A phenylalanine on a target helix, flanked by a short loop, is the landmark of this site, which also takes in a second helix and several loop leucines. The target is a hydrogenase maturation protease from a marine sediment metagenome, possibly just one domain of it.

Target sequence: MKNPKDIKTVVLGVGNILLGDEGIGVHTIKKLQEENLPSNVLVIDGSTAGFRLFPVFETYRNCKFIIIDAIRIPVAISGKTNGNISDNKDKKNTSHKGDLYLIPLGDFYNLADSKYPGGDFISFHQTALIDVLNLFYLTCRTKIDGYLIGVNIYKNDDTDNNLTLSMKLSSKIERKIPKIIGIIKKYITP

Starting minibinder, 84 residues: LKEAFDKAVKQIKEATEKYVGQNKIKKAFEVSEQIIDDFVADNLDDKIDKLFGRMMLSMIFNEIFNLALLKQVEKLEREERGEN

This is the structural model for those sequences.
């Protein structure tokens, strides 16, 4: 059992595994837990926890957080959204599903109506990570340091199939897990 | 304020269970979001209060929603077994 003071980095997966690609954060964390990681790294399955993340933030408030979650950034505004770290070879691709975004958590503070710049396209479908971060800051006076790794799951189709009851990731999103893990490892190496 | 909050929770529960049971998952989410938005707009003014109220209702919605989703998954699995 690791002493909280021995932890420097918390890797937190958030999502809903009952809703297909909305589960990418949790699926990534489960895969990451199968790997050998430094002893000062804690991997947490945050599920759809939202407000229940307060004890985690309180306990590890001095750690760097790497949070993985699904986001929704439409093609129409994808060029206006900062933080895209996808392979530049795909700039001609008309589909942005699977694009990866690296967003400093500091960007989420002091936002009006808890919306990320570029619209309300960060997918925090049941609980708003932005809301939890801001409420924690307002009540505990601490800004959580780290990054969100956002996995864009946006489709061009705005119908009910964007919220599909499924325990499975789409093949396109599932194939991103190794790259997401590679990014995580870059930010947990001393 | 407690009465308005309890009413919002009841409305969320009824809409969520109805629409998830009909496999209208996006509708369940959209109706519940509207109920939360209306509660916050109608009953709260201060920024901290608005964030807290939204977080509390969203957490309650999340619990109701996930239970409804699990129940729907179990129902579909029983139907597959019972059809064979």
């Amino acid at each position: 059992m690791k002493n909280p003071k021995d932890i420097k980095t918390v890797v937190l997966g958030v999502g809903n595994i009952l809703l297909g690609d909305e589960g990418i954060g949790v699926h990534t964390i489960k895969k990451l837990q199968e790997e050998n990681l430094p002893s000062n790294v804690l991997v947490i399955d945050g599920s759809t926890a939202g407000f229940r993340l307060f004890p985690v933030f309180e306990t590890y408030r001095n750690c760097k957080f790497i949070i993985i979650d699904a986001i929704r950034i439409p093609v129409a505004i994808s060029g206006k959204t900062n933080g895209n770290i996808s392979d530049n070879k795909d700039k001609k691709n008309t589909s942005h599903k699977g694009d990866l975004y690296l967003i400093p958590l500091g960007d989420f503070y002091n936002l009006a109506d808890s919306k990320y710049p570029g619209g309300d396209f960060i997918s925090f479908h049941q609980t708003a990570l932005i809301d939890v971060l801001n409420l924690f800051y307002l009540t505990c006076r601490t800004k959580i340091d780290g990054y969100l790794i956002g996995v864009n799951i946006y489709k061009n189709d705005d119908t009910d199939n964007n919220l599909t009851l499924s325990m499975k990731l789409s093949s396109k999103i599932e194939r991103k897990i190794p790259k997401i893990i590679g990014i995580i490892k870059k930010y947990i190496t001393p | 304020l407690k009465e308005a909050f309890d009413k919002a929770v009841k409305q969320i529960k009824e809409a969520t269970e109805k629409y998830v049971g009909q496999n209208k998952i996006k509708k369940a989410f959209e109706v519940s979001e509207q109920i939360i938005d209306d509660f916050v707009a109608d009953n709260l003014d201060d920024k901290i209060d608005k964030l807290f109220g939204r977080m509390m209702l969203s957490m309650i919605f999340n619990e109701i929603f996930n239970l409804a989703l699990l129940k729907q998954v179990e129902k579909l699995e029983r139907e597959e077994r019972g059809e064979n």

Every structure here is predicted and every binding outcome is inferred from those models, with nothing measured. Each variant is built on the best design so far and compared with it.

With Ile25 to Trp and Glu63 to Val, the predicted complex seems far more loosely bound. Ile25, on binder helix 2, originally rests against target Leu163 and Leu165, while Glu63, on helix 3, forms a salt bridge with target Arg52. The variant cannot be placed reliably. Crowding by tryptophan or loss of the charge pair could be responsible, and neither mutation is kept.

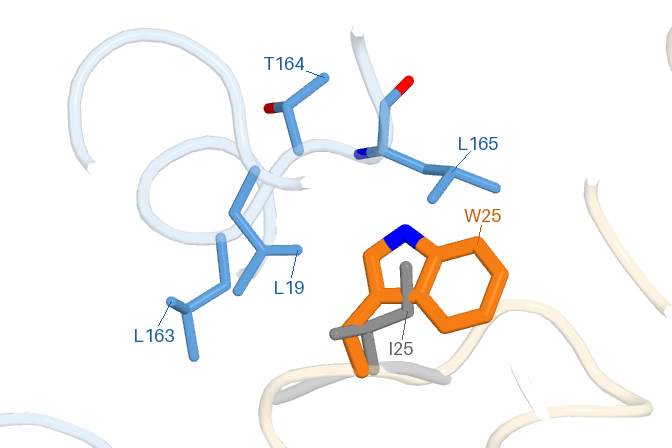
Ile25 to Trp, laid onto the earlier pose, with the old side chain gray, the new one orange and target Leu19, Leu163 and Leu165 blue. The close-ups each come from a single predicted structure, whose polar contacts are dashed; only those that persist from model to model count as bonds in the text.

My guess from the model is that Lys26 to Glu with Arg54 to Asn leaves binding about unchanged. Glu26, on helix 2, still touches target Leu163 and adds a hydrogen bond to its backbone, but gives up target Asp160. Position 54, on helix 3, only grazes target Asp131 either way. The starting design stays.

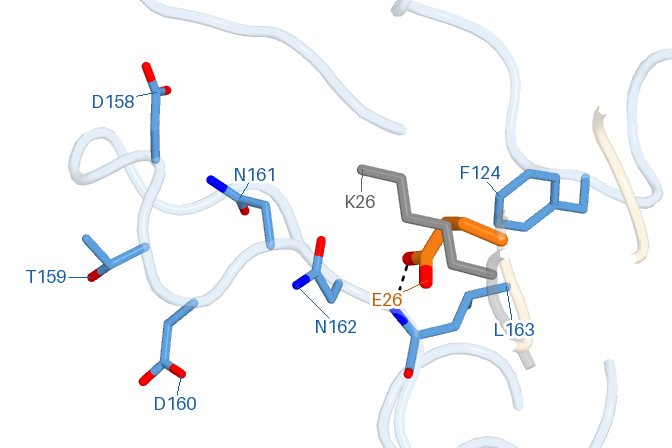
Lys26 to Glu beside target Asp160 and Leu163.

I would annotate Leu51 to Gly with Asn66 to Asp, both on helix 3, as probably neutral for predicted binding. Glycine loses the packing against target Asp131, and Asp66 keeps the hydrogen bond to target Asn16 but not the one to Thr48. Binder Met55 gains contact with target Gly50, which may compensate. The pair is set aside.

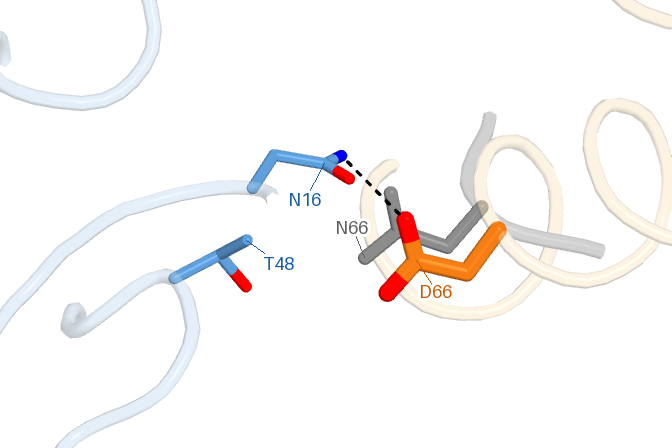
Asn66 to Asp with target Asn16 and Thr48.

Here is the call for Met59 to Asp: predicted binding is up by a lot. On helix 3, methionine simply leans on the landmark, target Phe51. Aspartate keeps that contact and hydrogen-bonds to the Phe51 backbone, plausibly because a short carboxylate suits an exposed backbone NH. Binder Lys26, Met55 and Asn62 also gain packing against target Asn161, Gly50 and Thr48, respectively. Asp59 is carried forward.

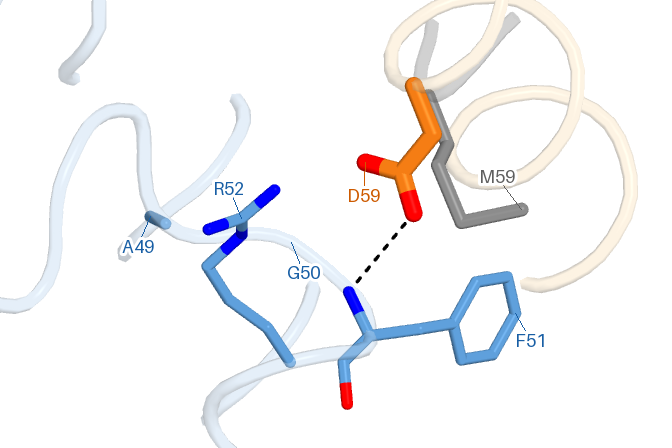
Met59 to Asp with target Ala49, Gly50, Phe51 and Arg52.

With Phe52 to Met and Leu69 to Ala, both on helix 3, the modelled complex seems more tightly bound. Flexible Met52 keeps target Phe51 and also reaches Leu135, while Ala69 gives up most of leucine's contact with target Leu18, Leu19 and Leu165. Helix 2 gains contacts, including Phe29 with target Leu19, so the smaller residue may let it settle closer. The credit cannot be divided, and both mutations are kept.

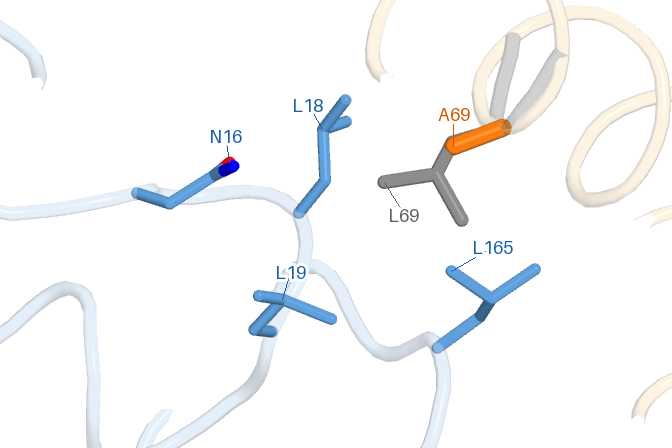
Leu69 to Ala facing target Leu18, Leu19 and Leu165.

I expect Arg54 to Met with Leu70 to Ile to leave binding much as it is. Arg54 by now has a salt bridge to target Asp131 and a hydrogen bond to target Ser114, which methionine trades for packing against Asp131. Ile70, further along helix 3, covers target Leu18 as leucine does. Gains and losses elsewhere may cancel, and neither mutation is adopted.

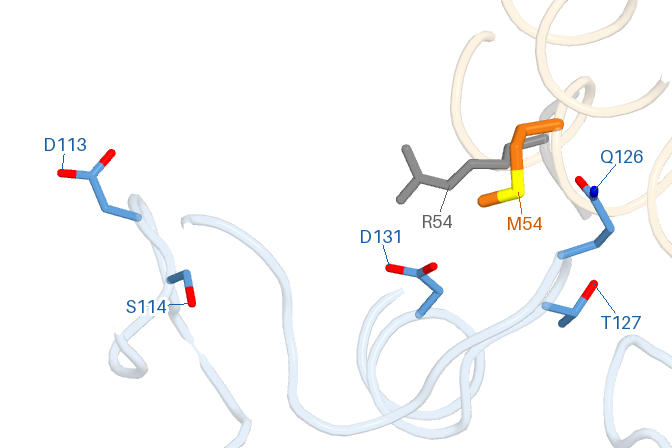
Arg54 to Met near target Ser114 and Asp131.

Asp59 to Trp with Leu70 to Phe goes down as probably a far worse binder in the prediction. Trp59 loses the backbone hydrogen bond to target Phe51 and merely brushes Arg52, while Phe70 hardly reaches target Leu18. Binder Met52 also leaves target Phe51, and the Arg54 salt bridge breaks. Given the earlier gain from aspartate, I suspect position 59, though the pair does not isolate it. Both are dropped.

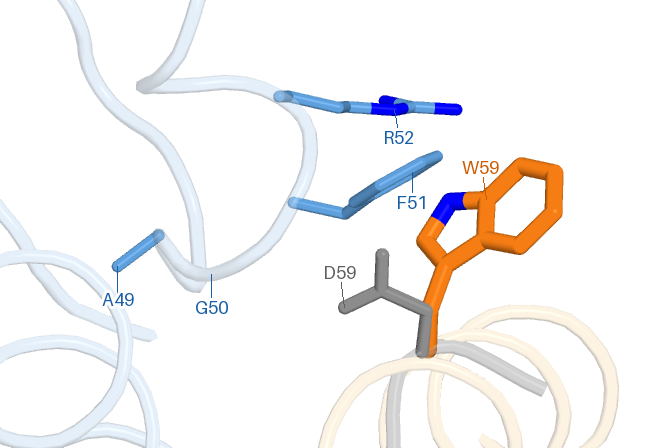
Asp59 to Trp beside target Phe51 and Arg52.

The call for Phe29 to Tyr with Leu70 to Lys is that predicted binding is flat. Either ring on helix 2 meets target Leu19, Phe124 and Leu163, and lysine still lies against target Leu18, presumably through its hydrocarbon stem. The best design so far stands.

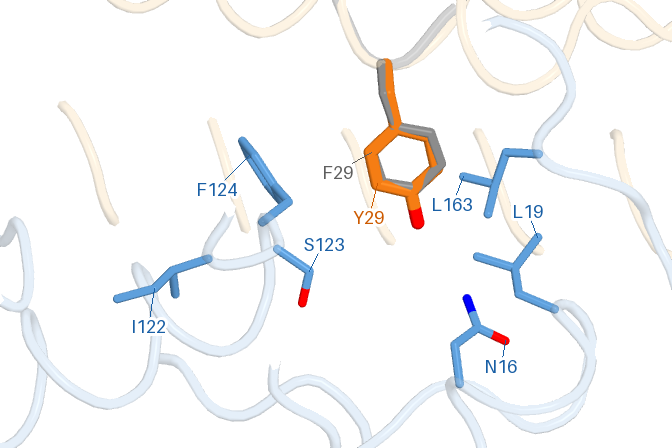
Phe29 to Tyr among target Leu19, Phe124 and Leu163.

With Asn23 to Phe, the computed complex seems just as tightly bound. This binder loop position goes from skimming target Leu165 to packing against it. Extra hydrophobic contact at the rim apparently adds little, and Asn23 stays.

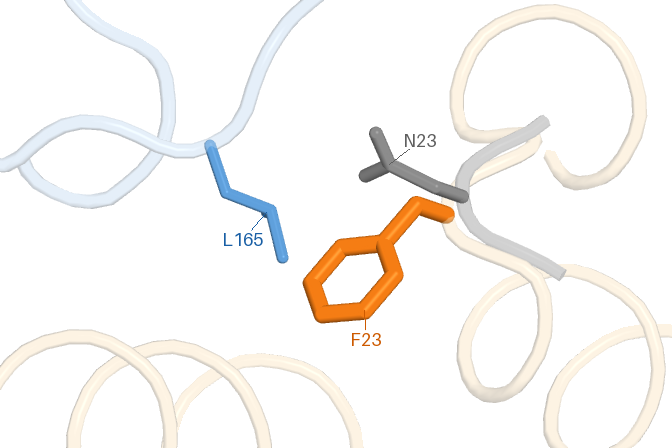
Asn23 to Phe next to target Leu165.

My reading of the prediction is that Met55 to Ile with Val73 to Met strengthens binding. Both sit on helix 3. Ile55 touches the same target residues as methionine (Gly50, Phe51, Asp131, Val132 and Leu135), perhaps filling that hollow with less flexibility to lose. The longer Met73 extends from target Leu165 to Ser166 and Met167. Either could explain the gain, and both are carried forward.

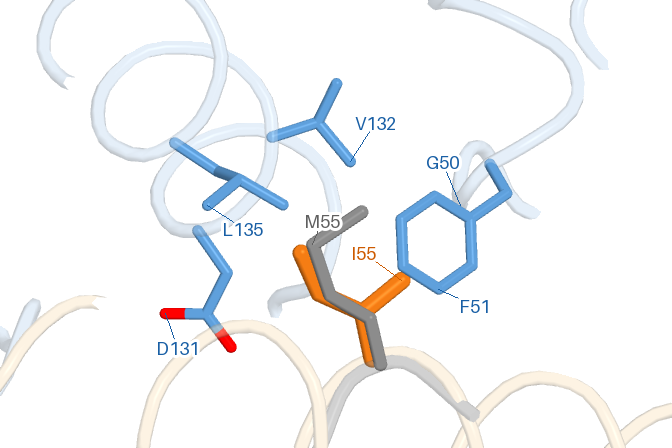
Met55 to Ile among target Gly50, Phe51, Asp131, Val132 and Leu135.

My note on Asn66 to Asp, now alone, is that the model makes it probably neutral. Both side chains hydrogen-bond to target Asn16 and touch Leu18, so the added charge seems to offer nothing here. Asn66 remains.

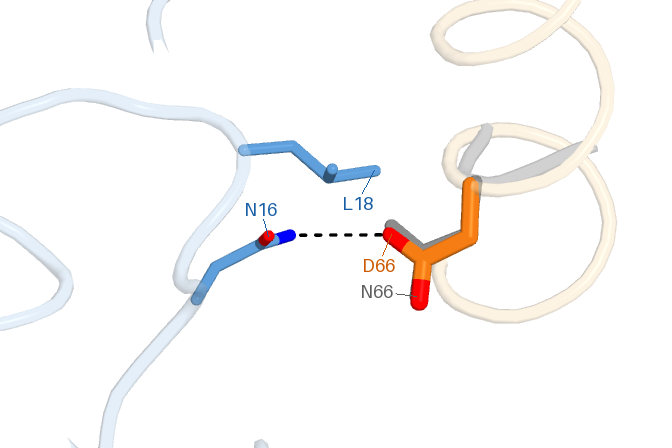
Asn66 to Asp with target Asn16 and Leu18.

For Ile25 to Val with Met52 to Ile, the call is flat predicted binding. Valine still reaches target Leu163 and Leu165, and isoleucine still spans target Phe51 and Leu135. Both patches appear to accept modest hydrophobic swaps, and neither swap is kept.

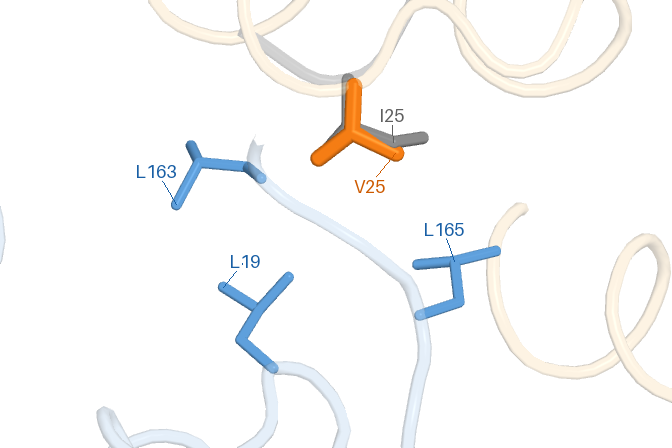
Ile25 to Val near target Leu19, Leu163 and Leu165.

With Gln11 to Lys and Glu33 to Tyr, the modelled complex seems about as tightly bound. Position 11, on helix 1, has no lasting contact with the target in either form. Position 33, on helix 2, exchanges a glancing touch on target Gln126 for one on Phe124. Both are probably too peripheral to matter and are left as they were.

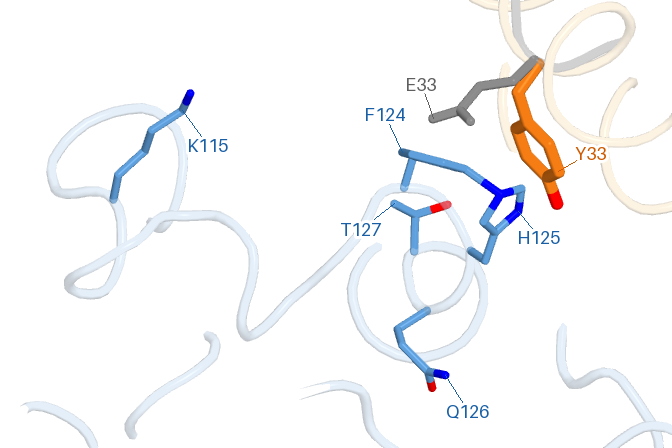
Glu33 to Tyr near target Phe124 and Gln126.

My guess is that Lys26 to Met with Asn66 to Glu leaves predicted binding unchanged. Met26 adds target Phe124 and Asn162 to its Leu163 contact, whereas Glu66 keeps target Leu18 but loses the hydrogen bond to Asn16. A gain may be offsetting a loss, and the pair is not taken up.

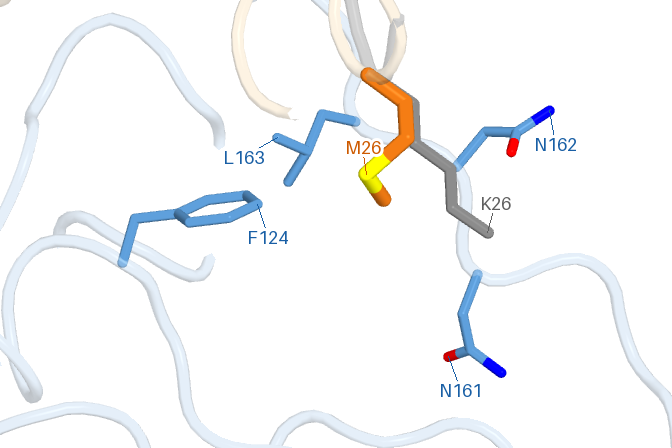
Lys26 to Met with target Phe124, Asn162 and Leu163.

I would mark Leu51 to Trp with Asn66 to Met as probably a worse binder, going by the model. Tryptophan meets the same target residues as leucine (Asp131, Asn134 and Leu135), but binder Ile48 loses target Thr139. Met66 keeps target Leu18 without bonding to Asn16. Since the Glu66 variant also lacks that bond and holds level, bulk at position 51 may contribute. Both mutations are discarded.

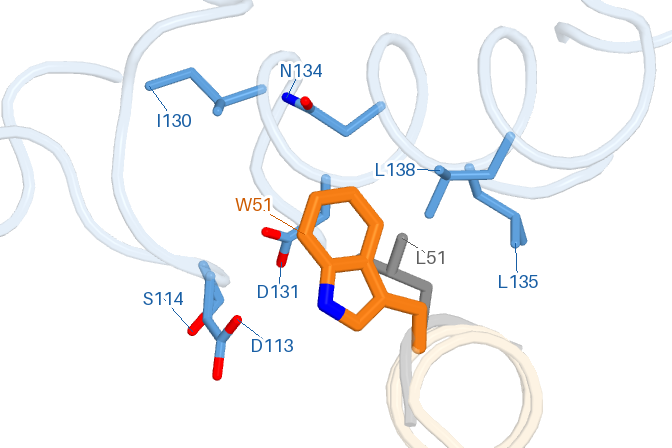
Leu51 to Trp against target Asp131, Asn134 and Leu135.

Here is the call for Lys26 to Phe with Ile36 to Thr: computed binding is flat. Position 26 shifts from target Leu163 to Asn161, apparently an even trade, and position 36, also on helix 2, makes no consistent contact before or after. The best design so far is unchanged.

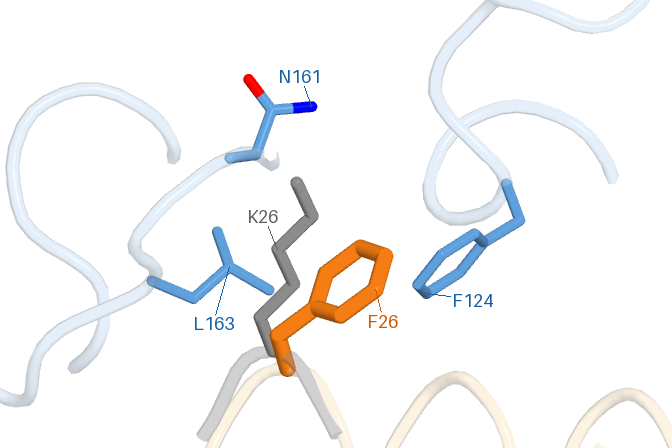
Lys26 to Phe with target Phe124, Asn161 and Leu163.

With Met52 to Tyr, the predicted complex seems just as tightly bound. Tyrosine bridges target Phe51 and Leu135 as methionine does. Binder Glu33, Ile36 and Ser58 all gain contact with target Phe124, and the contacts do not explain why that brings no benefit. Met52 stays.

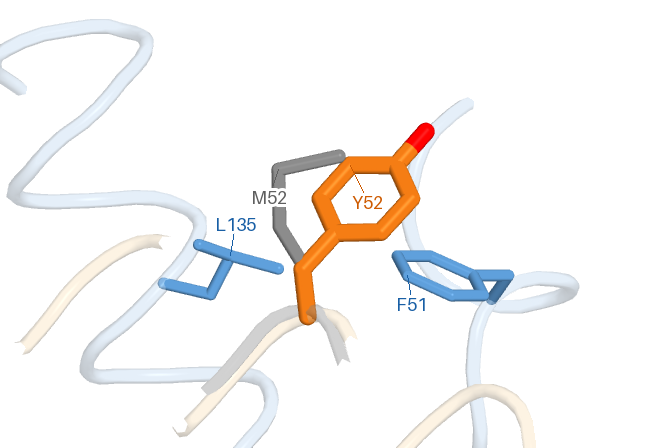
Met52 to Tyr with target Phe51 and Leu135.

The best design overall carries Phe52 to Met, Met55 to Ile, Met59 to Asp, Leu69 to Ala and Val73 to Met. It is predicted to bind far better than the start, with a confidently modelled interface.

Final sequence: LKEAFDKAVKQIKEATEKYVGQNKIKKAFEVSEQIIDDFVADNLDDKIDKLMGRIMLSDIFNEIFNLAALKQMEKLEREERGEN

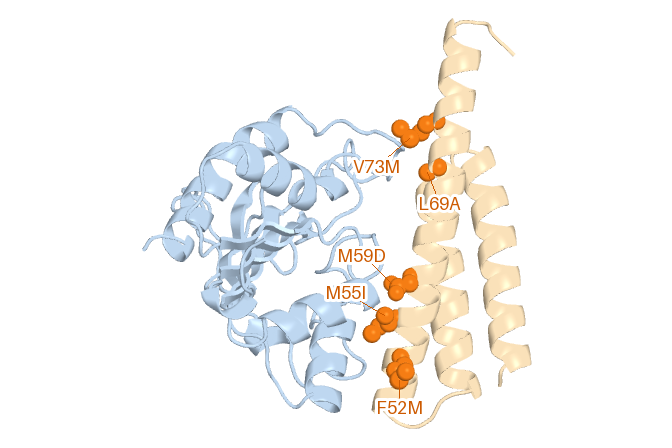
The final complex, with the target pale blue, the binder pale orange and side chains that differ from the start as orange spheres.

The predictions favor an interface carried by binder helix 3, with Asp59 bonding to the backbone of target Phe51 as the clearest single gain. Around target Phe51 and Leu135 they favor hydrophobic packing, with Ile at binder position 55 and Met, Ile or Tyr at 52. Near target Leu165 they favor a small residue at 69 and a long hydrophobic one at 73, although the gains involving 52, 55, 69 and 73 all come from paired mutations.

In support, the models accept a modest aliphatic residue at binder position 25, an aromatic ring at 29 and Asn or Asp at 66, while positions 23, 26 and 54 look tolerant. They argue against the combinations that put tryptophan at 25, 51 or 59. Each of those also removes a polar contact, to target Arg52, Asn16 or the Phe51 backbone, so avoid adding bulk while giving up such contacts.